# Side-chain swaps in a minibinder against an HdeA/HdeB family protein

The surface covered by the binder was largely helical, with nonpolar side chains set among charged and polar ones. It belonged to an HdeA/HdeB family protein from *Acetobacter orientalis*, whose sequence here may represent a single domain. Nothing was measured experimentally: all structures and binding effects were computational predictions.

Target sequence: MSFFRKLLVFSLLVAPLTTAHASEIIGQGTTRCEKFLKLTELNDQVEDTFMNWAEGYVSGLAFDRSAHGVEVDASIFLFHYSYDKEKIRQFCQRSPQSSYKDAVHHTLLELLQDQGADIGKDEQFKLH

Starting minibinder: LRFNKLNGMPSEEAEARIFIINSVDEKYGEDSPKGKKFQKAMLARIKDATSAELAAIAQEFEQ

Folding the sequences together gives this model.
Amino acid sequence: MSFFRKLLVFSLLVAPLTTAHASEIIGQGTTRCEKFLKLTELNDQVEDTFMNWAEGYVSGLAFDRSAHGVEVDASIFLFHYSYDKEKIRQFCQRSPQSSYKDAVHHTLLELLQDQGADIGKDEQFKLH
Amino acid sequence: LRFNKLNGMPSEEAEARIFIINSVDEKYGEDSPKGKKFQKAMLARIKDATSAELAAIAQEFEQ
């Protein structure tokens, strides 16, 4: 019985504190996927607002890697393609409790892997 | 805000809709049963709202 109680207490303590300290991400990226899906049902311009955030997020990752001496080919980043929108939505449908930032990050990793990039060793591109 | 007339452009109405729902969730608790009921009601209320209606609703949360 103590094993299950320790797991429950640990989960509660970690989840709130981790969420409260996500200060490096602001804007639409903090939106939970299930909320993102509901918001985009309002009209197409809502999803476009989220895609604008996604472009900024991806551009920031590319800049950060370059600042640490790792060349990132920003031309592989997506700009409002129907494919990118669909992949992000599919992730959010499968993972409604994840953040929109996580959906964008996952989609970026898939695109980089499809282009033959070795991203498995790069800590900044890991989904944790 | 960047504004672009091509596909994928954000708008002030889209920003207002997002702000309003975020405000409802912050005020009432996104994960609570009460917060979920208020979110659902507000989503329905703003779906076809005019720009003037969106601005008025947004002001209620800005005090």

The 63-residue binder laid its first helix across target L39, L42, Q45, V46, T49 and F50, while its second helix met target K38 and L42. Binder D25 and D31 formed salt bridges with target K35 and R32, respectively. Each mutant carried several swaps in the binder and was compared with the incumbent, the best design up to that point.

## The first helix and its surroundings

With G to H at position 8 and R to Q at position 17, predicted affinity rose sharply, and the mutant became the incumbent. Where G8 had grazed target D48, H8 rested against target Y81 and made a backbone hydrogen bond to target N52. Q17 kept the arginine's contact with target L42 and added a hydrogen bond to target N43. Either swap could have supplied the gain.

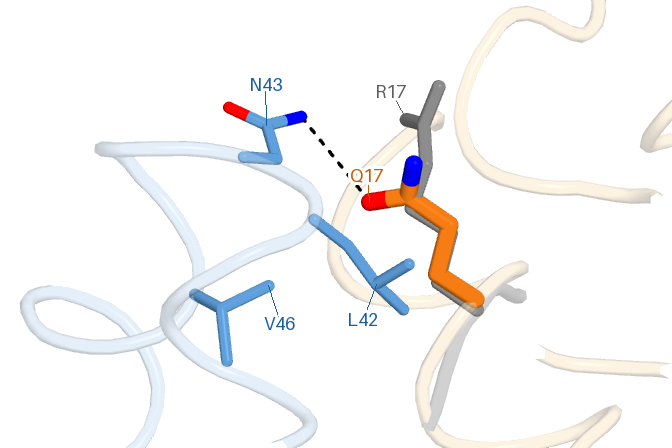
R to Q at position 17 beside target L42, N43 and V46, with the old side chain gray, the new one orange and target residues blue. Only one of the repeated predictions is pictured each time, with dashes for its possible hydrogen bonds; a bond that most other predictions lack is treated as absent in the text.

Swapping R to V at position 2 and I to N at position 21 sent computed binding far down. The complex could no longer be placed reliably. R2 had only brushed target F79, whereas I21 had covered target L39, so losing that nonpolar contact seemed the likelier cause.

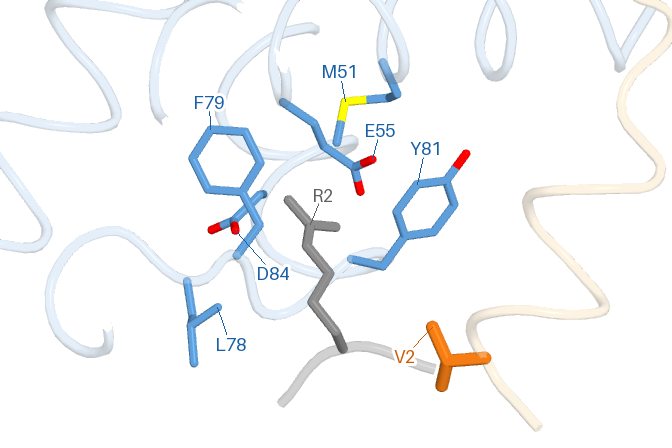
R to V at position 2, overlaid on the earlier pose, near target residues including L78, F79 and Y81.

Computed binding went up with F to A at position 38 and D to N at position 48, and both were carried forward. Neither position touched the target consistently before or after, leaving the gain unexplained by contacts.

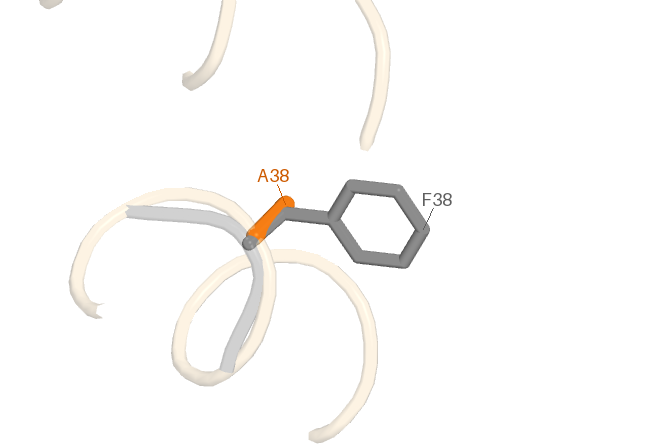
F to A at position 38, with no target residue close enough to draw.

A mutant with A to Q at position 14 and D to T at position 31 fell in predicted affinity. Q14 still met target Q45 and V46, but binder S11 no longer lay against that Q45. T31 gave up the salt bridge to target R32, and binder E30 took it over, perhaps an imperfect substitute.

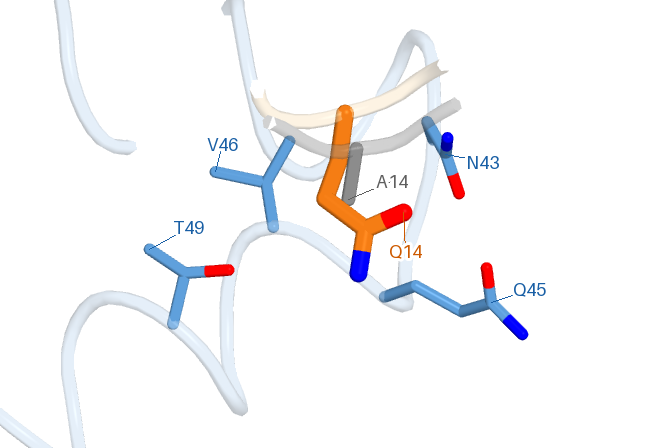
A to Q at position 14 among target N43, Q45, V46 and T49.

Combining Q to M at position 17, K to E at position 34 and Q to E at position 39 left computed binding essentially level, and the incumbent stayed. M17 touched target L42 and N43 without the hydrogen bond, while E39 turned a hydrogen bond with target K38 into a salt bridge. Position 34 remained off the interface. A loss and a gain may have cancelled.

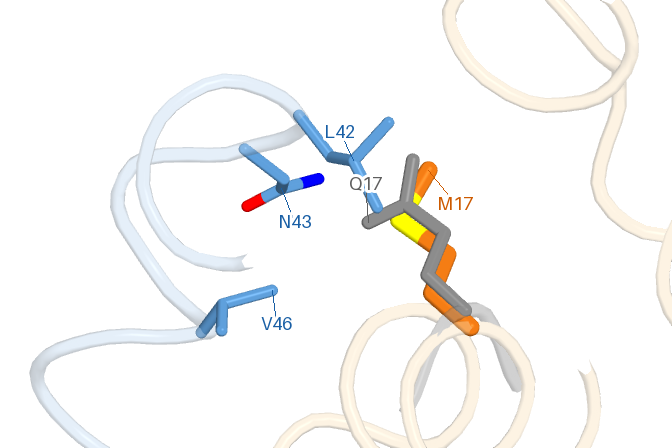
Q to M at position 17 beside target L42, N43 and V46.

## The N-terminal loop and the helical contacts

Predicted affinity hardly moved with L to Q at position 1 and K to A at position 40, so neither was kept. Q1 gained a contact with target F79, to no evident benefit, and position 40 made no lasting contact in either form.

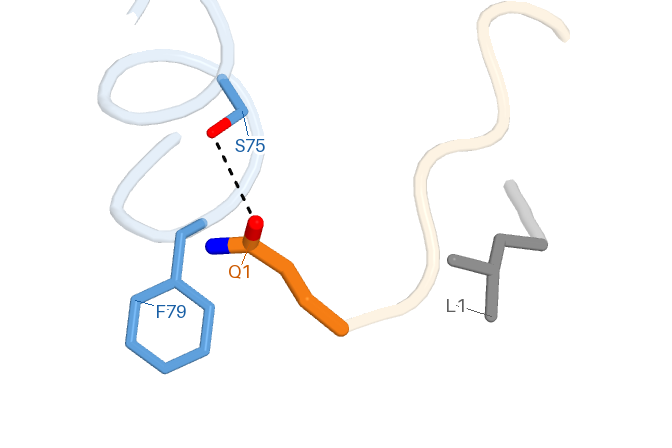
L to Q at position 1 near target S75 and F79, with the old binder overlaid on the new pose.

L to W at position 6, Q to H at position 17 and E to W at position 30 produced a steep fall in predicted affinity. Position 6 stayed clear of the target, and H17 lost the hydrogen bond to target N43. W30 settled against target R32 while binder D31 lost its salt bridge there, suggesting that the bulky ring disrupted the charge pair.

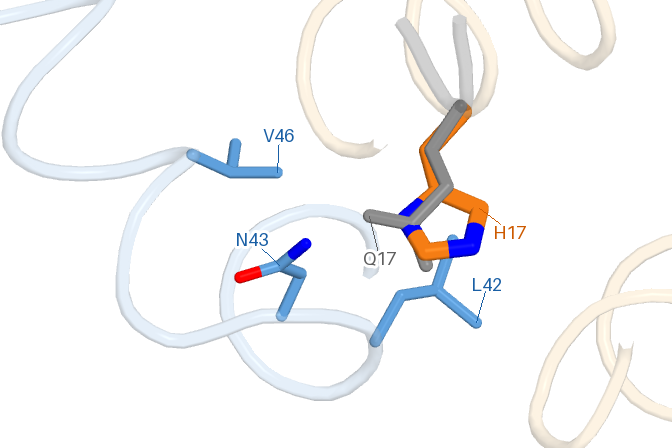
Q to H at position 17 with target L42, N43 and V46.

When L to A at position 6 accompanied Q to R at position 17, computed binding went down heavily. The restored arginine touched target L42 but made no hydrogen bond to target N43. This pointed toward glutamine at 17, although L6, with no stable target contact, might have supported the binder's own fold.

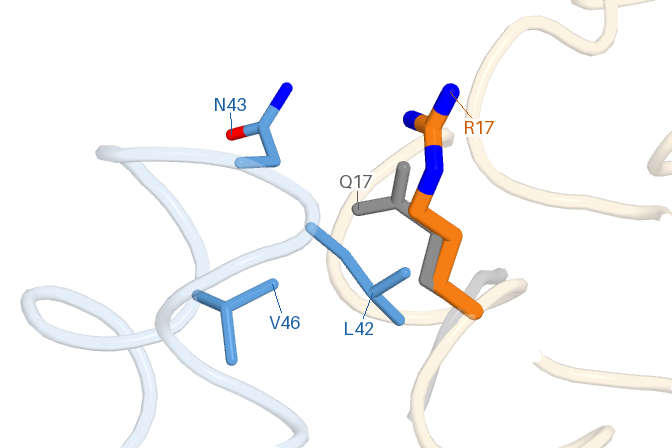
Q to R at position 17 next to target L42, N43 and V46.

Predicted affinity fell markedly after A to V at position 14 and L to A at position 43. A43 lost the leucine's contact with target K38 and scarcely reached target L42, while the larger V14 additionally touched target N43. The binder shifted, separating its I18 from target F50 and its Q39 from target K38. Added bulk on one helix or lost bulk on the other may have unseated it.

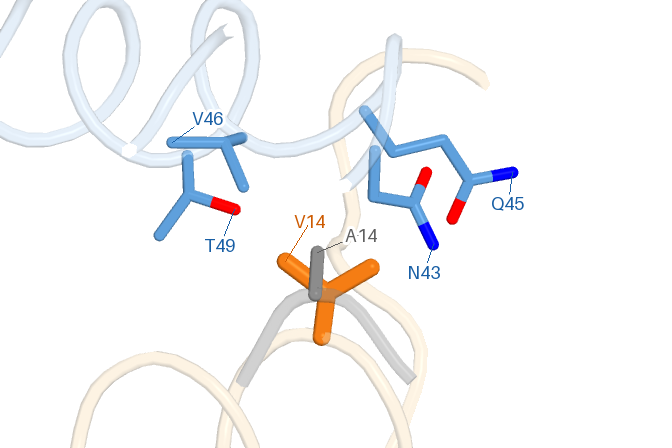
A to V at position 14 facing target N43, Q45, V46 and T49.

The mutant bearing L to F at position 6, S to T at position 11 and Q to A at position 39 showed a large fall in predicted affinity. F6 reached target L78, but T11 lost the serine's hydrogen bond to target Q45, and A39 could not bond to target K38. The new nonpolar contact apparently did not repay these losses.

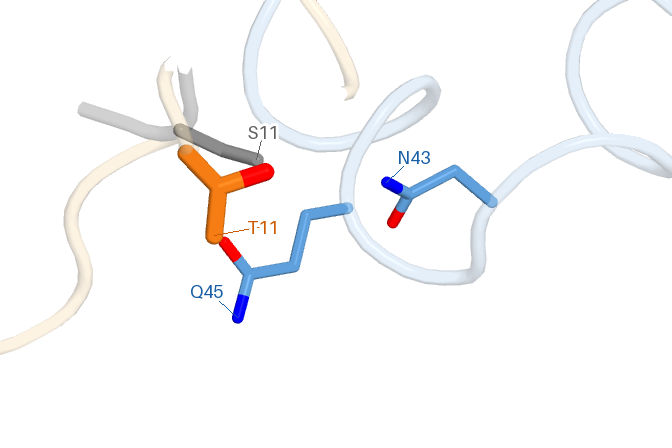
S to T at position 11 near target N43 and Q45.

Computed binding went down with H to G at position 8, Q to I at position 17 and E to Q at position 60. G8 made a backbone hydrogen bond to target N52, which H8 only skimmed in this incumbent, so that bond did not require histidine. I17 touched target L42 and N43 but could offer no side-chain hydrogen bond, a possible cost. Position 60 lay off the interface.

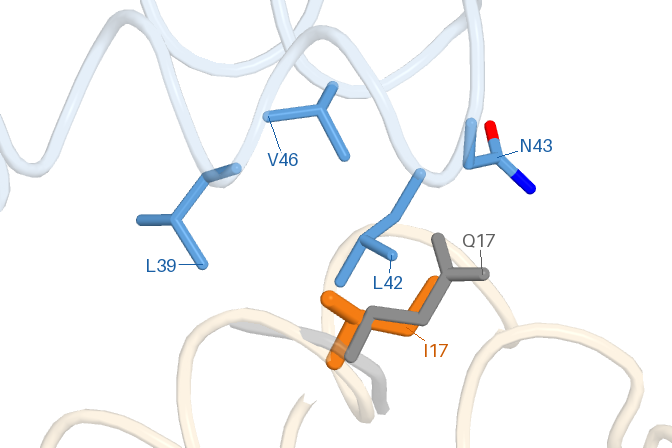
Q to I at position 17 with target L39, L42, N43 and V46.

For N to A at position 7, Q to E at position 39 and I to M at position 46, predicted affinity fell. A7 lightly touched target D48 and Y81, and E39 again paired with target K38. M46 still met target L42, but binder L43 no longer did. Since E39 had appeared in a neutral mutant, disturbed packing around that target leucine was a plausible cause.

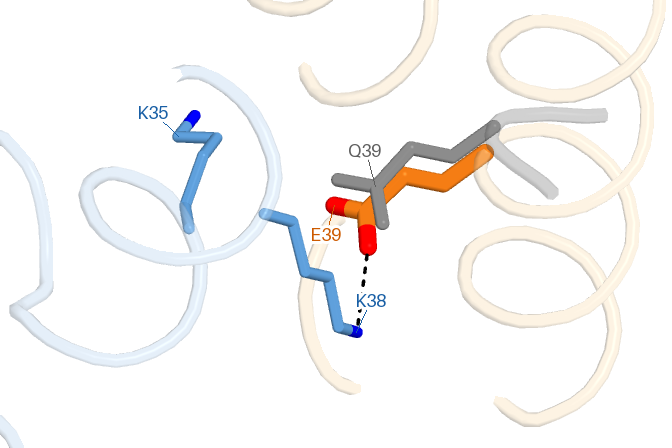
Q to E at position 39 beside target K35 and K38.

Swapping N to S at position 4, M to T at position 9 and A to T at position 55 raised predicted affinity, making this mutant the incumbent. None of these positions held a target contact before or after. Binder P10 gained a backbone hydrogen bond to target N43 as binder S11 eased away from target Q45, so the benefit may have been indirect.

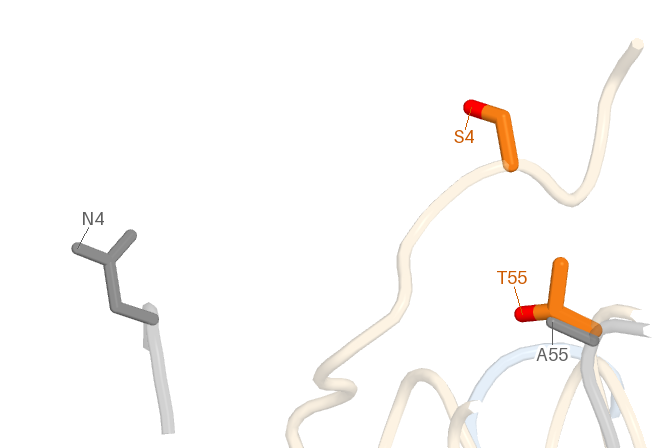
N to S at position 4 and A to T at position 55, with the old binder overlaid on the new pose and no target residue close enough to draw.

## The nonpolar patch and the basic edge

With E to Q at position 13 and I to L at position 18, computed binding went down. Position 13 remained at the fringe of target N43. L18 kept target V46 and T49 but exchanged target F50 for L39, suggesting that side-chain shape mattered as well as hydrophobicity.

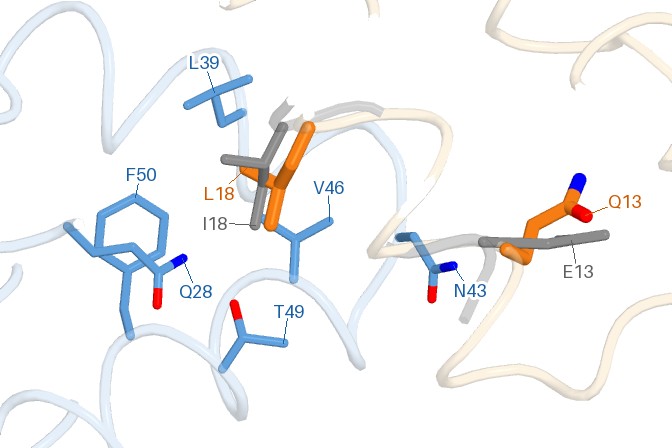
I to L at position 18 and E to Q at position 13, with target residues including L39, N43, V46, T49 and F50.

D to T at position 25, E to D at position 30 and D to V at position 31 drove predicted affinity far lower. T25 reduced the salt bridge with target K35 to a hydrogen bond, and V31 touched target R32 without pairing with its charge. D30 did pair with that arginine, but probably could not replace the lost aspartates. Binder Q39 also released target K38.

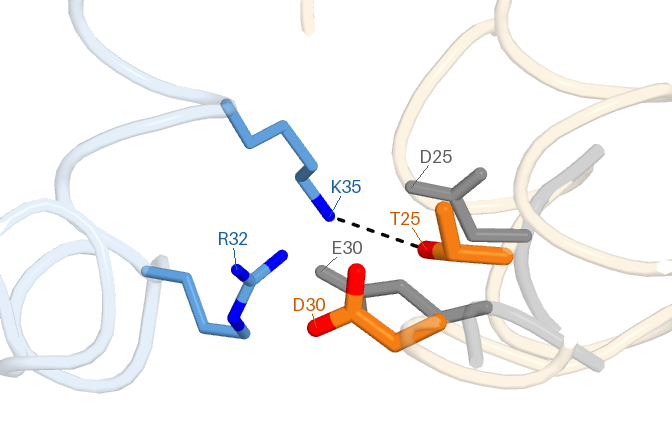
E to D at position 30 and D to T at position 25, facing target R32 and K35.

Computed binding plunged with I to Q at position 21 and D to W at position 31. No dependable binding mode emerged. The swaps removed the nonpolar partner of target L39 and the acidic partner of target R32. Both mutants with a polar residue at 21 had thus lost a defined pose, though neither isolated that swap.

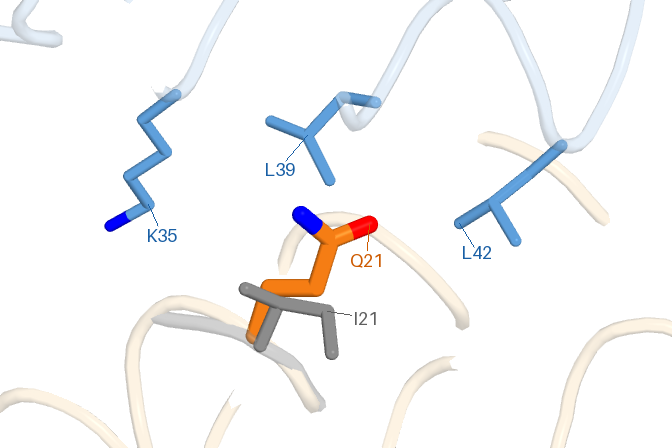
I to Q at position 21, overlaid on the earlier pose, near target K35, L39 and L42.

Pairing P to K at position 10 with I to L at position 18 lowered predicted affinity. K10 preserved the backbone hydrogen bond to target N43. This time L18 met target L39 and F50 but left V46 and T49, again covering only part of the patch that isoleucine had spanned.

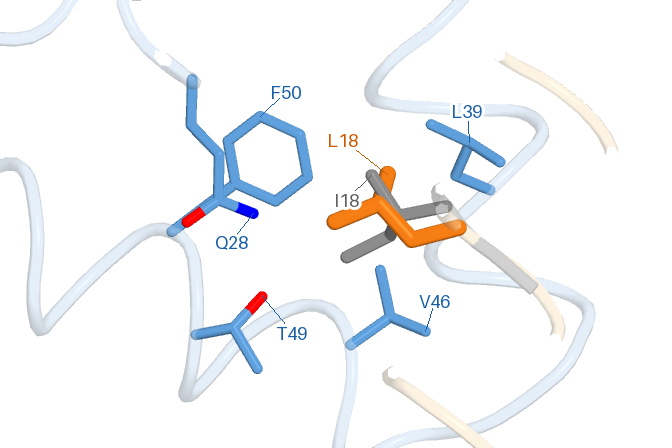
I to L at position 18 among target Q28, L39, V46, T49 and F50.

Predicted affinity fell with N to Y at position 22, E to D at position 30 and L to F at position 43. Y22 hydrogen-bonded to target T31 instead of K35. D30 formed salt bridges with target R32 and K35, and F43 extended the leucine's contacts to target L39, but binder Q39 lost its bond to target K38. The additions seemingly did not offset the displaced hydrogen bonds.

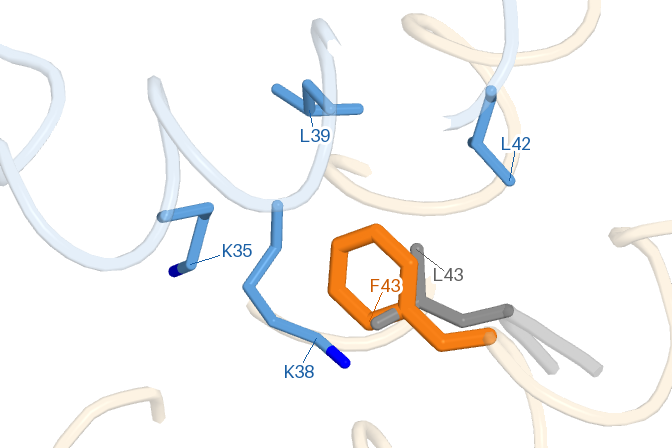
L to F at position 43 against target K35, K38, L39 and L42.

E to P at position 15 with Q to H at position 17 brought computed binding sharply down. Position 15 lost only a marginal contact with target T49, and H17 retained both the contact with target L42 and a hydrogen bond to target N43. The contacts explained little; proline, lacking a backbone NH, may have distorted the first helix.

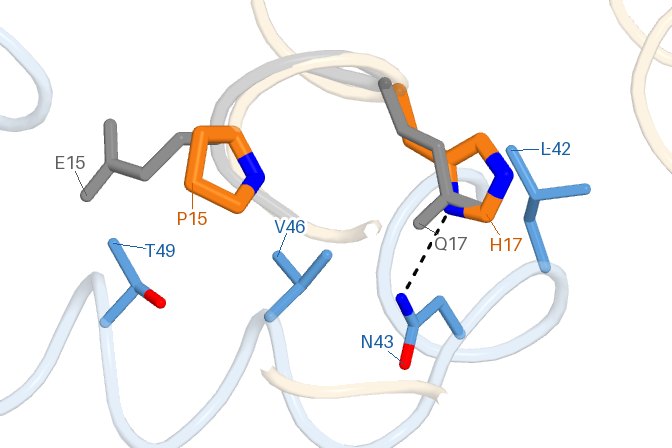
Q to H at position 17 and E to P at position 15, near target L42, N43, V46 and T49.

## The interface as a whole

The best design combined S4, H8, T9, Q17, A38, N48 and T55. Its predicted affinity stood far above that of the start, and its interface was modelled with confidence.

Final minibinder: LRFSKLNHTPSEEAEAQIFIINSVDEKYGEDSPKGKKAQKAMLARIKNATSAELTAIAQEFEQ

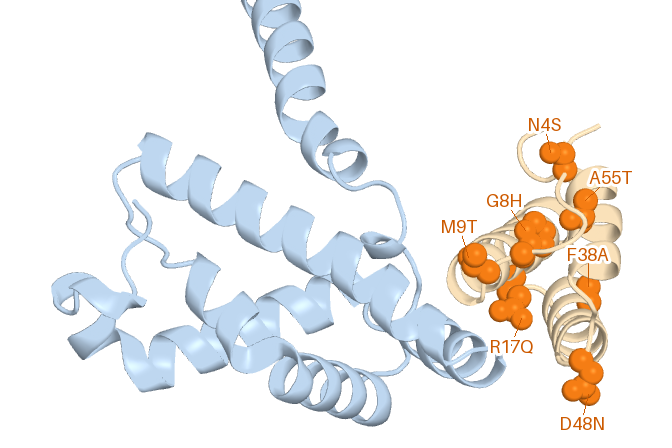
The final complex, with the target pale blue, the binder pale orange and side chains differing from the start as orange spheres.

Although no swap was tested alone, the predictions favored a closely fitted nonpolar core: a small residue at binder position 14 against target Q45 and V46, isoleucine at 18 across target V46, T49 and F50, and isoleucine at 21 over target L39. Binder L43 and I46, joined by K47, covered target L42.

Around that core, they favored glutamine at 17 and the backbone at 10 for hydrogen bonds to target N43, with methionine at 17 possibly tolerated. The basic edge suited binder N22 and D25 opposite target K35, D31 opposite target R32, and glutamine or perhaps glutamate at 39 opposite target K38. Changes to avoid, on the same computed evidence, were polar residues at 21, leucine at 18, extra bulk at 14, resizing L43, removing the aspartates at 25 and 31, and proline in the middle of the first helix. Replacing binder L6 also always accompanied a large predicted loss, even though it made no lasting contact with the target.